# Mutations in a minibinder against CheX

A helical glutamate, flanked by nonpolar side chains and other acids, marks this binding site on the chemotaxis protein CheX from Nocardioides. All structures and binding effects described here are computed, not measured.

Target sequence: MTITHEPALADLESIVNDCWSTFLSNVEPLEPVAPSDRSAYAWSAAITVSGGWQALVLMQFSDTAAKAVAQQMLGMGADEEPVLEDLNDALGELVNVIGGNVKSLMPGPSQLSLPLVAQGTVSTSLPGRTELVEATSLDVRWLDEPVRLSISVASSDASV

Starting 75-residue minibinder: QLFNRINLKNDPTARAAFKKQLDDYIDTHVGKPYSKEERQAIFDYIVENFTYVNSTETLIKLLFKKAKRYLERAQ

That glutamate, target E93, hydrogen-bonds to binder loop residue T56 and lies against T58, L59 and L62 of binder helix 3. The same helix meets target E85 and D89 through K61, and target Q72 to M76 through K65, K66 and R69. Each mutant is made from, and compared with, the best design so far. Mutated residues always belong to the binder.

## Helix 3 and the binder loops

V53→I/R69→H alters a loop valine with no stable target contact and an arginine that hydrogen-bonds to the backbone of target L74 while resting against G75 and M76. The mutant is a poorer predicted binder. H69 keeps the hydrogen bond but leans on L74 instead, and binder Y52 meets target T22. Histidine may be too short to reach G75 and M76.

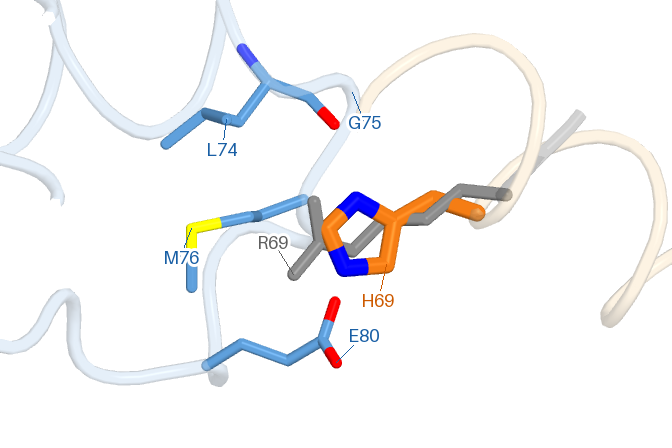
R69→H beside target L74, G75, M76 and E80, with the old side chain gray, the new one orange and target residues blue. Throughout, dashed lines are the polar contacts of just the one model drawn; the text counts only contacts that most of the models share.

In F3→Y/K66→F, the original loop phenylalanine touches target N101 and S104, while the lysine hydrogen-bonds to the Q72 backbone and lies along M73, L74 and G75. The mutant is predicted to bind far more weakly. It cannot be placed reliably on CheX, perhaps partly because F66 has no side-chain donor for Q72.

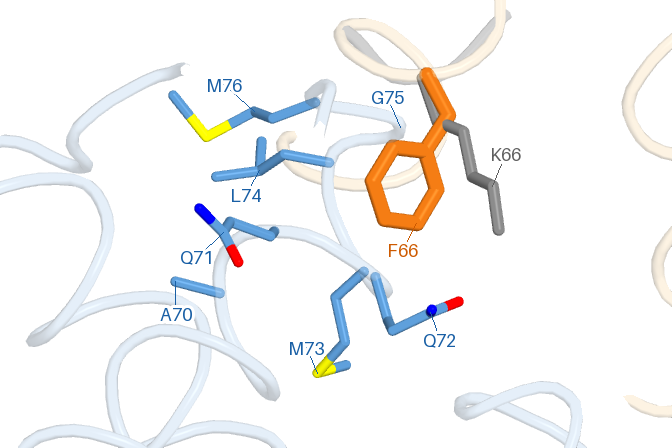
K66→F, overlaid on the earlier pose, near target Q72 to M76.

L59→I/R69→V changes the leucine lying against target F23 and E93, along with the arginine spanning L74 to M76. These mutations are expected to hurt greatly. The binding geometry becomes uncertain; both new side chains branch close to the backbone, which may suit helix 3 poorly.

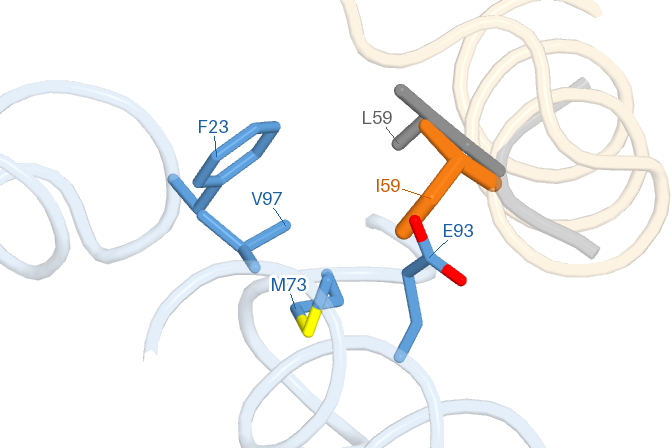
L59→I, overlaid on the earlier pose, with target F23, M73, E93 and V97.

L2→M/T58→S replaces a loop leucine without a steady partner and the threonine against target D89 and E93. The result is a much poorer predicted binder. S58 hydrogen-bonds to E93, and binder K65 and R69 gain salt bridges to target D89 and E80, respectively. However, binder T56 loses its bond to E93 and F3 leaves target S104, suggesting an unfavorable shift in pose.

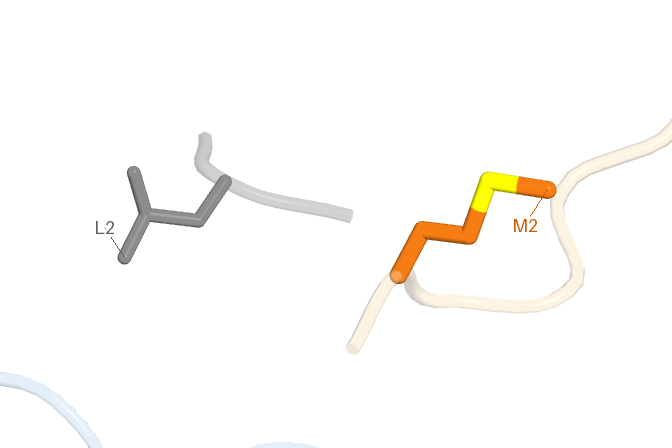
L2→M, with the old binder overlaid on the new pose and no target residue nearby.

F50→Y/L62→I involves a loop phenylalanine that grazes target T22 and a leucine seated against L74, D89, A90 and E93. This mutant is predicted to bind more tightly and becomes the best design so far. Y50 also brushes target F23, while I62 trades A90 for M73. Better nonpolar fit is plausible, although neither mutation can be credited alone.

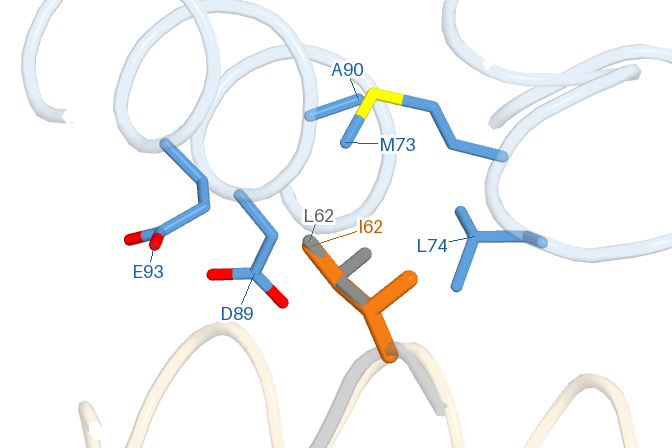
L62→I among target M73, L74, D89, A90 and E93.

## The supporting scaffold and the E93 region

A14→G/Q21→P/Y45→W changes residues in helices 1 and 2, none in sustained contact with CheX. The combination is expected to help and is carried forward. The new residues also stay off the target, but binder Y50 settles against target F23, and binder N54 gains a hydrogen bond to E93 as T58 loses touch with it. The effect appears indirect, perhaps a repositioning of the loop before helix 3.

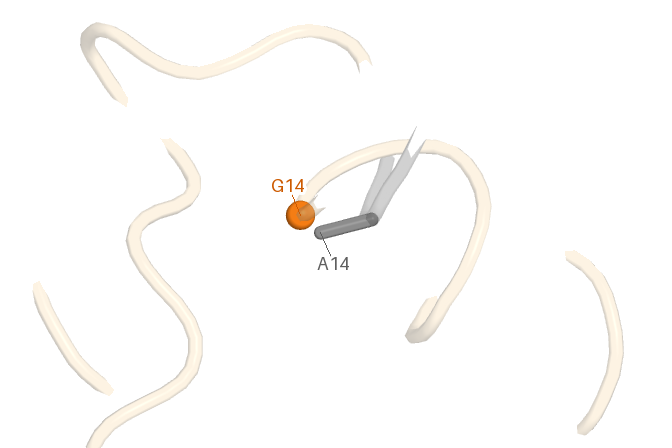
A14→G, with no target residue close enough to draw.

D23→L/T51→G likewise alters positions without stable target contacts, in helix 1 and the loop before helix 3. This mutant is a far poorer predicted binder. Neither new residue engages CheX, and although binder F3 gains contact with target S104, N54 loses its bond to E93. Glycine may loosen the loop carrying N54.

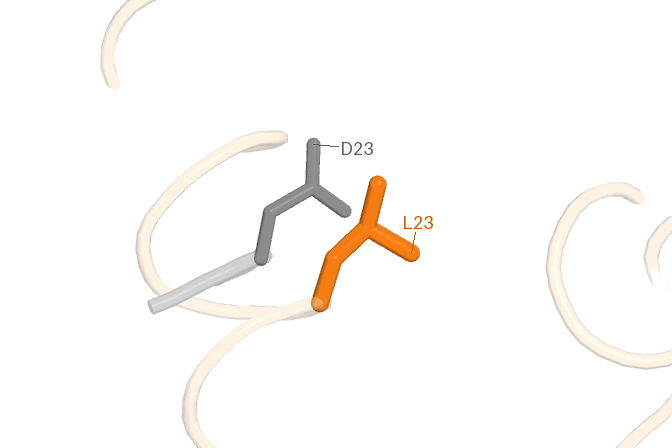
D23→L, with no target residue nearby.

L59→W/K65→H replaces the leucine on target F23 and E93 and the lysine on target L74. The pair is expected to hurt severely. No dependable pose emerges, possibly because tryptophan is too bulky for the space that leucine fills.

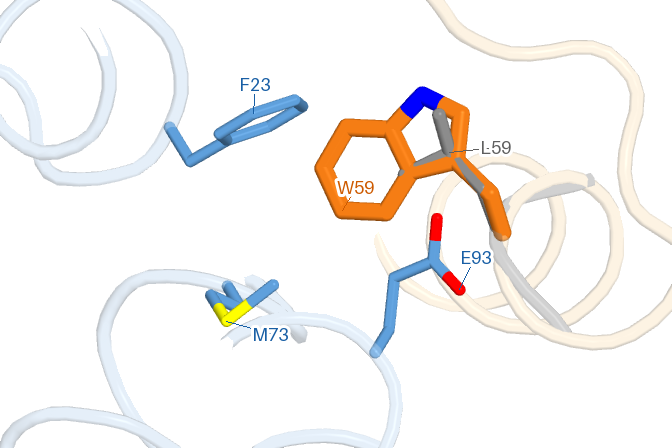
L59→W beside target F23, M73 and E93.

I6→V/E57→P/F64→Y changes one loop residue and two in helix 3, all lacking steady target partners. The mutant is predicted to bind more weakly. The replacements remain out of contact, while target E93 regains binder T58 and loses its bond to N54. Proline near the start of the helix may alter the adjoining loop.

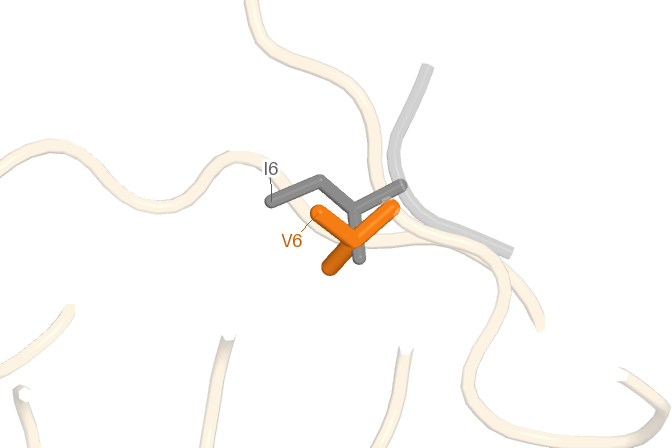
I6→V, with no target residue in view.

H29→Q/T56→S exchanges a helix 1 histidine that makes no regular target contact and the threonine hydrogen-bonded to target E93. Predicted binding is essentially unchanged, and the mutations are not kept. S56 preserves the bond, suggesting that the hydroxyl matters more here than threonine's methyl group.

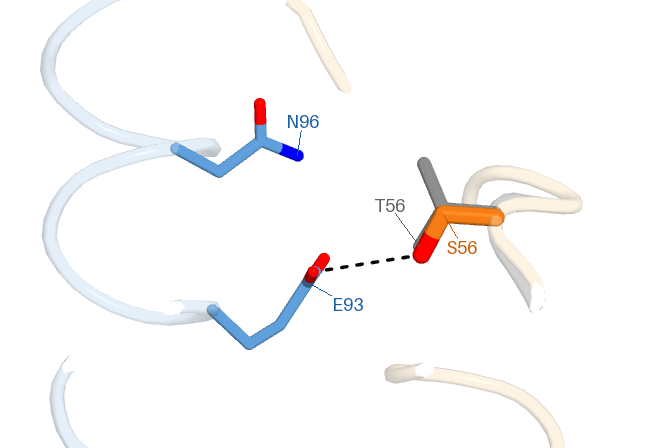
T56→S beside target E93 and N96.

## The acidic patch and its flanks

In K61→E/K66→I, the first lysine forms salt bridges with target E85 and D89; the second bonds to the Q72 backbone and touches L74 and G75. A much poorer predicted binder results, with no reliable placement. E61 probably repels the target acids, and isoleucine cannot supply lysine's hydrogen bond.

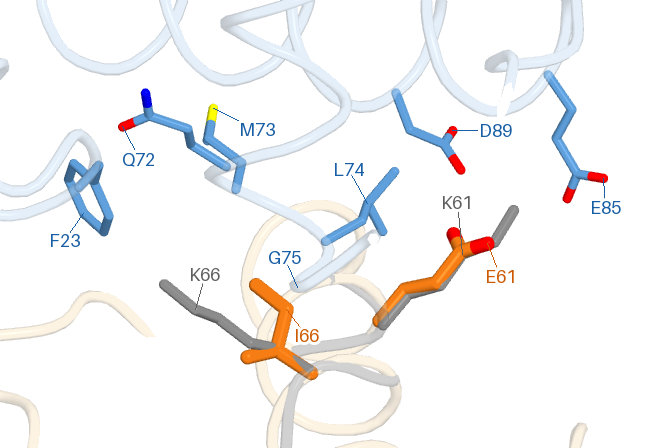
K61→E/K66→I, overlaid on the earlier pose, near target Q72 to G75, E85 and D89.

L2→F/N54→F/I62→K changes a leucine now grazing target S104, the asparagine bonded to E93, and the isoleucine against M73, L74, D89 and E93. The mutant is predicted to bind far more weakly. Its contacts cannot be assigned with confidence, but losing a hydrogen bond and putting a charge beside M73 and L74 could both contribute.

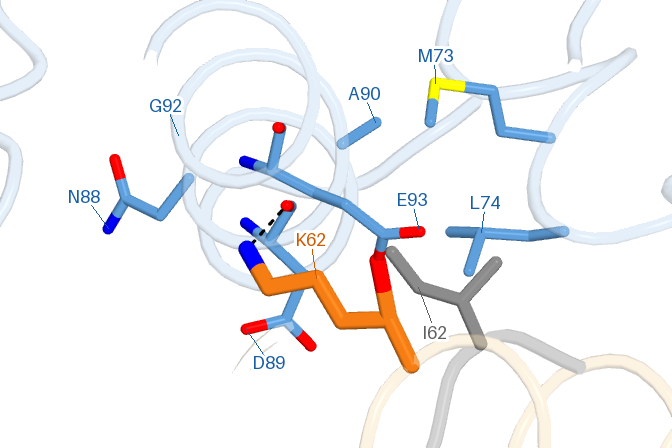
I62→K among target M73, L74, D89 and E93.

T58→Y/R69→V replaces the threonine on target D89 and the arginine that bonds to the L74 backbone and covers G75 and M76. Together they are expected to hurt substantially. The pose is uncertain; tyrosine may crowd the acidic surface, while valine lacks arginine's reach and donor groups.

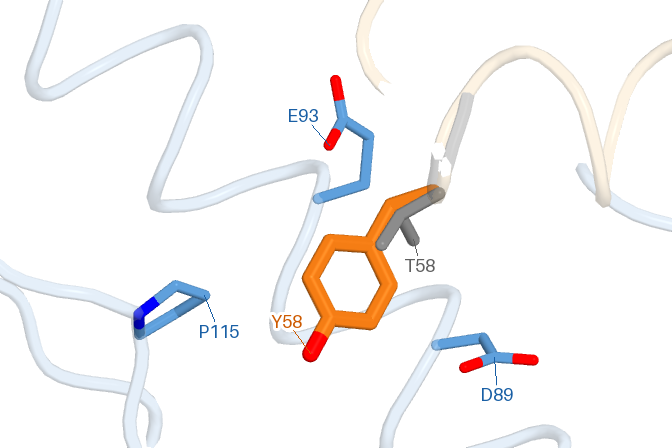
T58→Y, overlaid on the earlier pose, with target D89, E93 and P115.

L2→K/Y52→N alters loop residues that only skim target S104 and T22, respectively. The mutant is predicted to bind about as tightly as the best design so far, which stays in place. K2 has no steady partner and N52 still skims T22, consistent with both positions being peripheral.

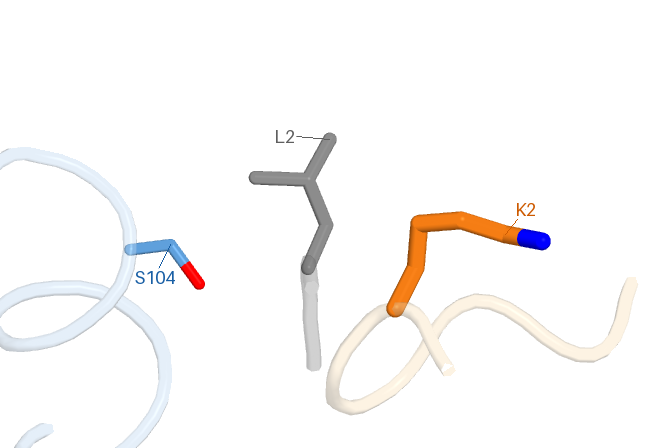
L2→K near target S104.

N54→F/K61→A changes the hydrogen-bond donor to target E93 and the lysine paired with E85 and D89. This is a far poorer predicted binder. It has no trustworthy pose, plausibly because neither new side chain offers the acids a polar partner.

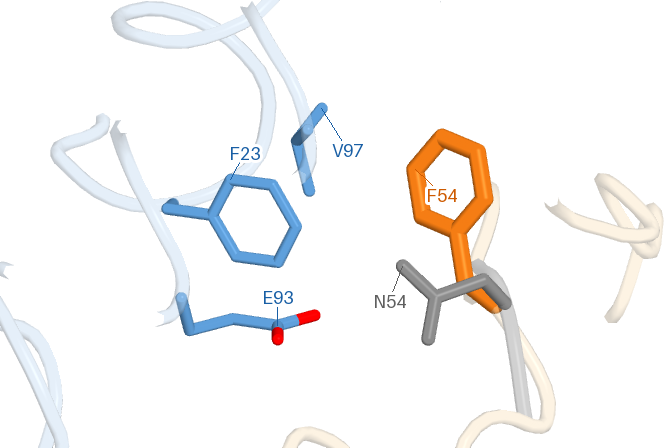
N54→F beside target F23, E93 and V97.

T58→Y/K65→W puts aromatic rings at positions touching target D89 and L74, respectively. The mutations are expected to hurt greatly. The binder's placement is again unclear, and either ring might keep helix 3 from seating closely.

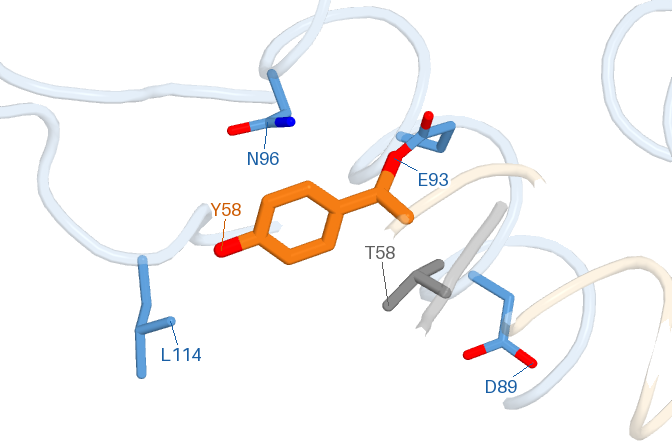
T58→Y with target D89, E93, N96 and L114.

L2→M/N54→R/R73→L changes the leucine grazing target S104, the asparagine bonded to E93, and a helix 3 arginine that hydrogen-bonds to the target G75 backbone and pairs with E80. The mutant is predicted to bind much more weakly. M2 still grazes S104, R54 only brushes target N96 and V97, and L73 makes no stable contact. The lost polar interactions at binder positions 54 and 73 are the likely cause.

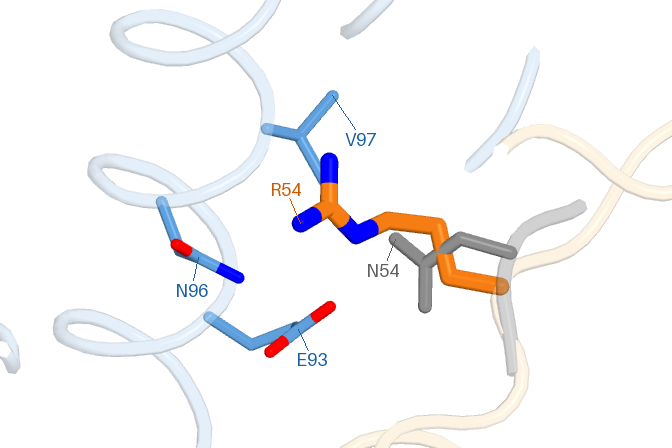
N54→R near target E93, N96 and V97.

## The interface as a whole

The best design overall carries A14→G/Q21→P/Y45→W/F50→Y/L62→I. It is a far better predicted binder than the starting design and has a confidently modelled interface.

Final sequence: QLFNRINLKNDPTGRAAFKKPLDDYIDTHVGKPYSKEERQAIFDWIVENYTYVNSTETLIKILFKKAKRYLERAQ

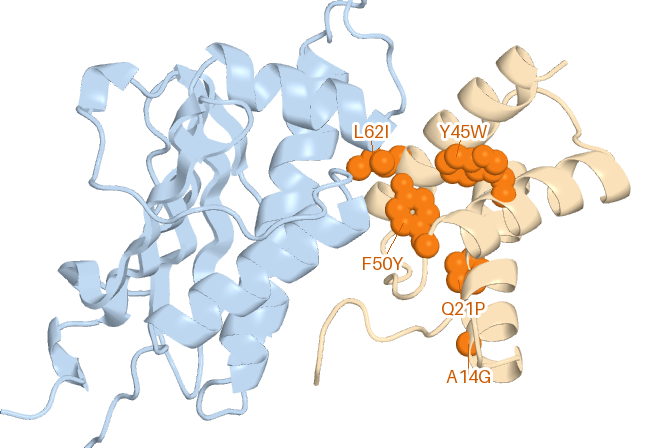
The final complex, with CheX pale blue, the binder pale orange and side chains that differ from the start as orange spheres.

The predictions favor a binder that meets target E93 with compact hydrogen-bond donors: asparagine at position 54 and threonine or serine at 56. On helix 3, they favor a small T58 against target D89, a positive K61 for E85 and D89, and medium-sized aliphatic side chains, with L59 against F23 and I62 against M73 and L74. The long, basic binder residues K65, K66, R69 and R73 line target Q72 to M76, with K66, R69 and R73 bonding to its backbone and R73 also pairing with E80.

Binder loops complete the surface. Y50 rests on target T22 and F23, N4 on F23 and V97, and F3 now on N96, V97, G100 and L112.

Because every mutant combines mutations, individual preferences remain inferences. On that basis, the predictions argue against bulky aromatics at binder positions 54, 58 and 59, loss of positive charge at 61, a charge at 62, and nonpolar replacements at 66, 69 and 73. They also disfavor changes away from the contact surface that cost binder N54 its hydrogen bond to target E93.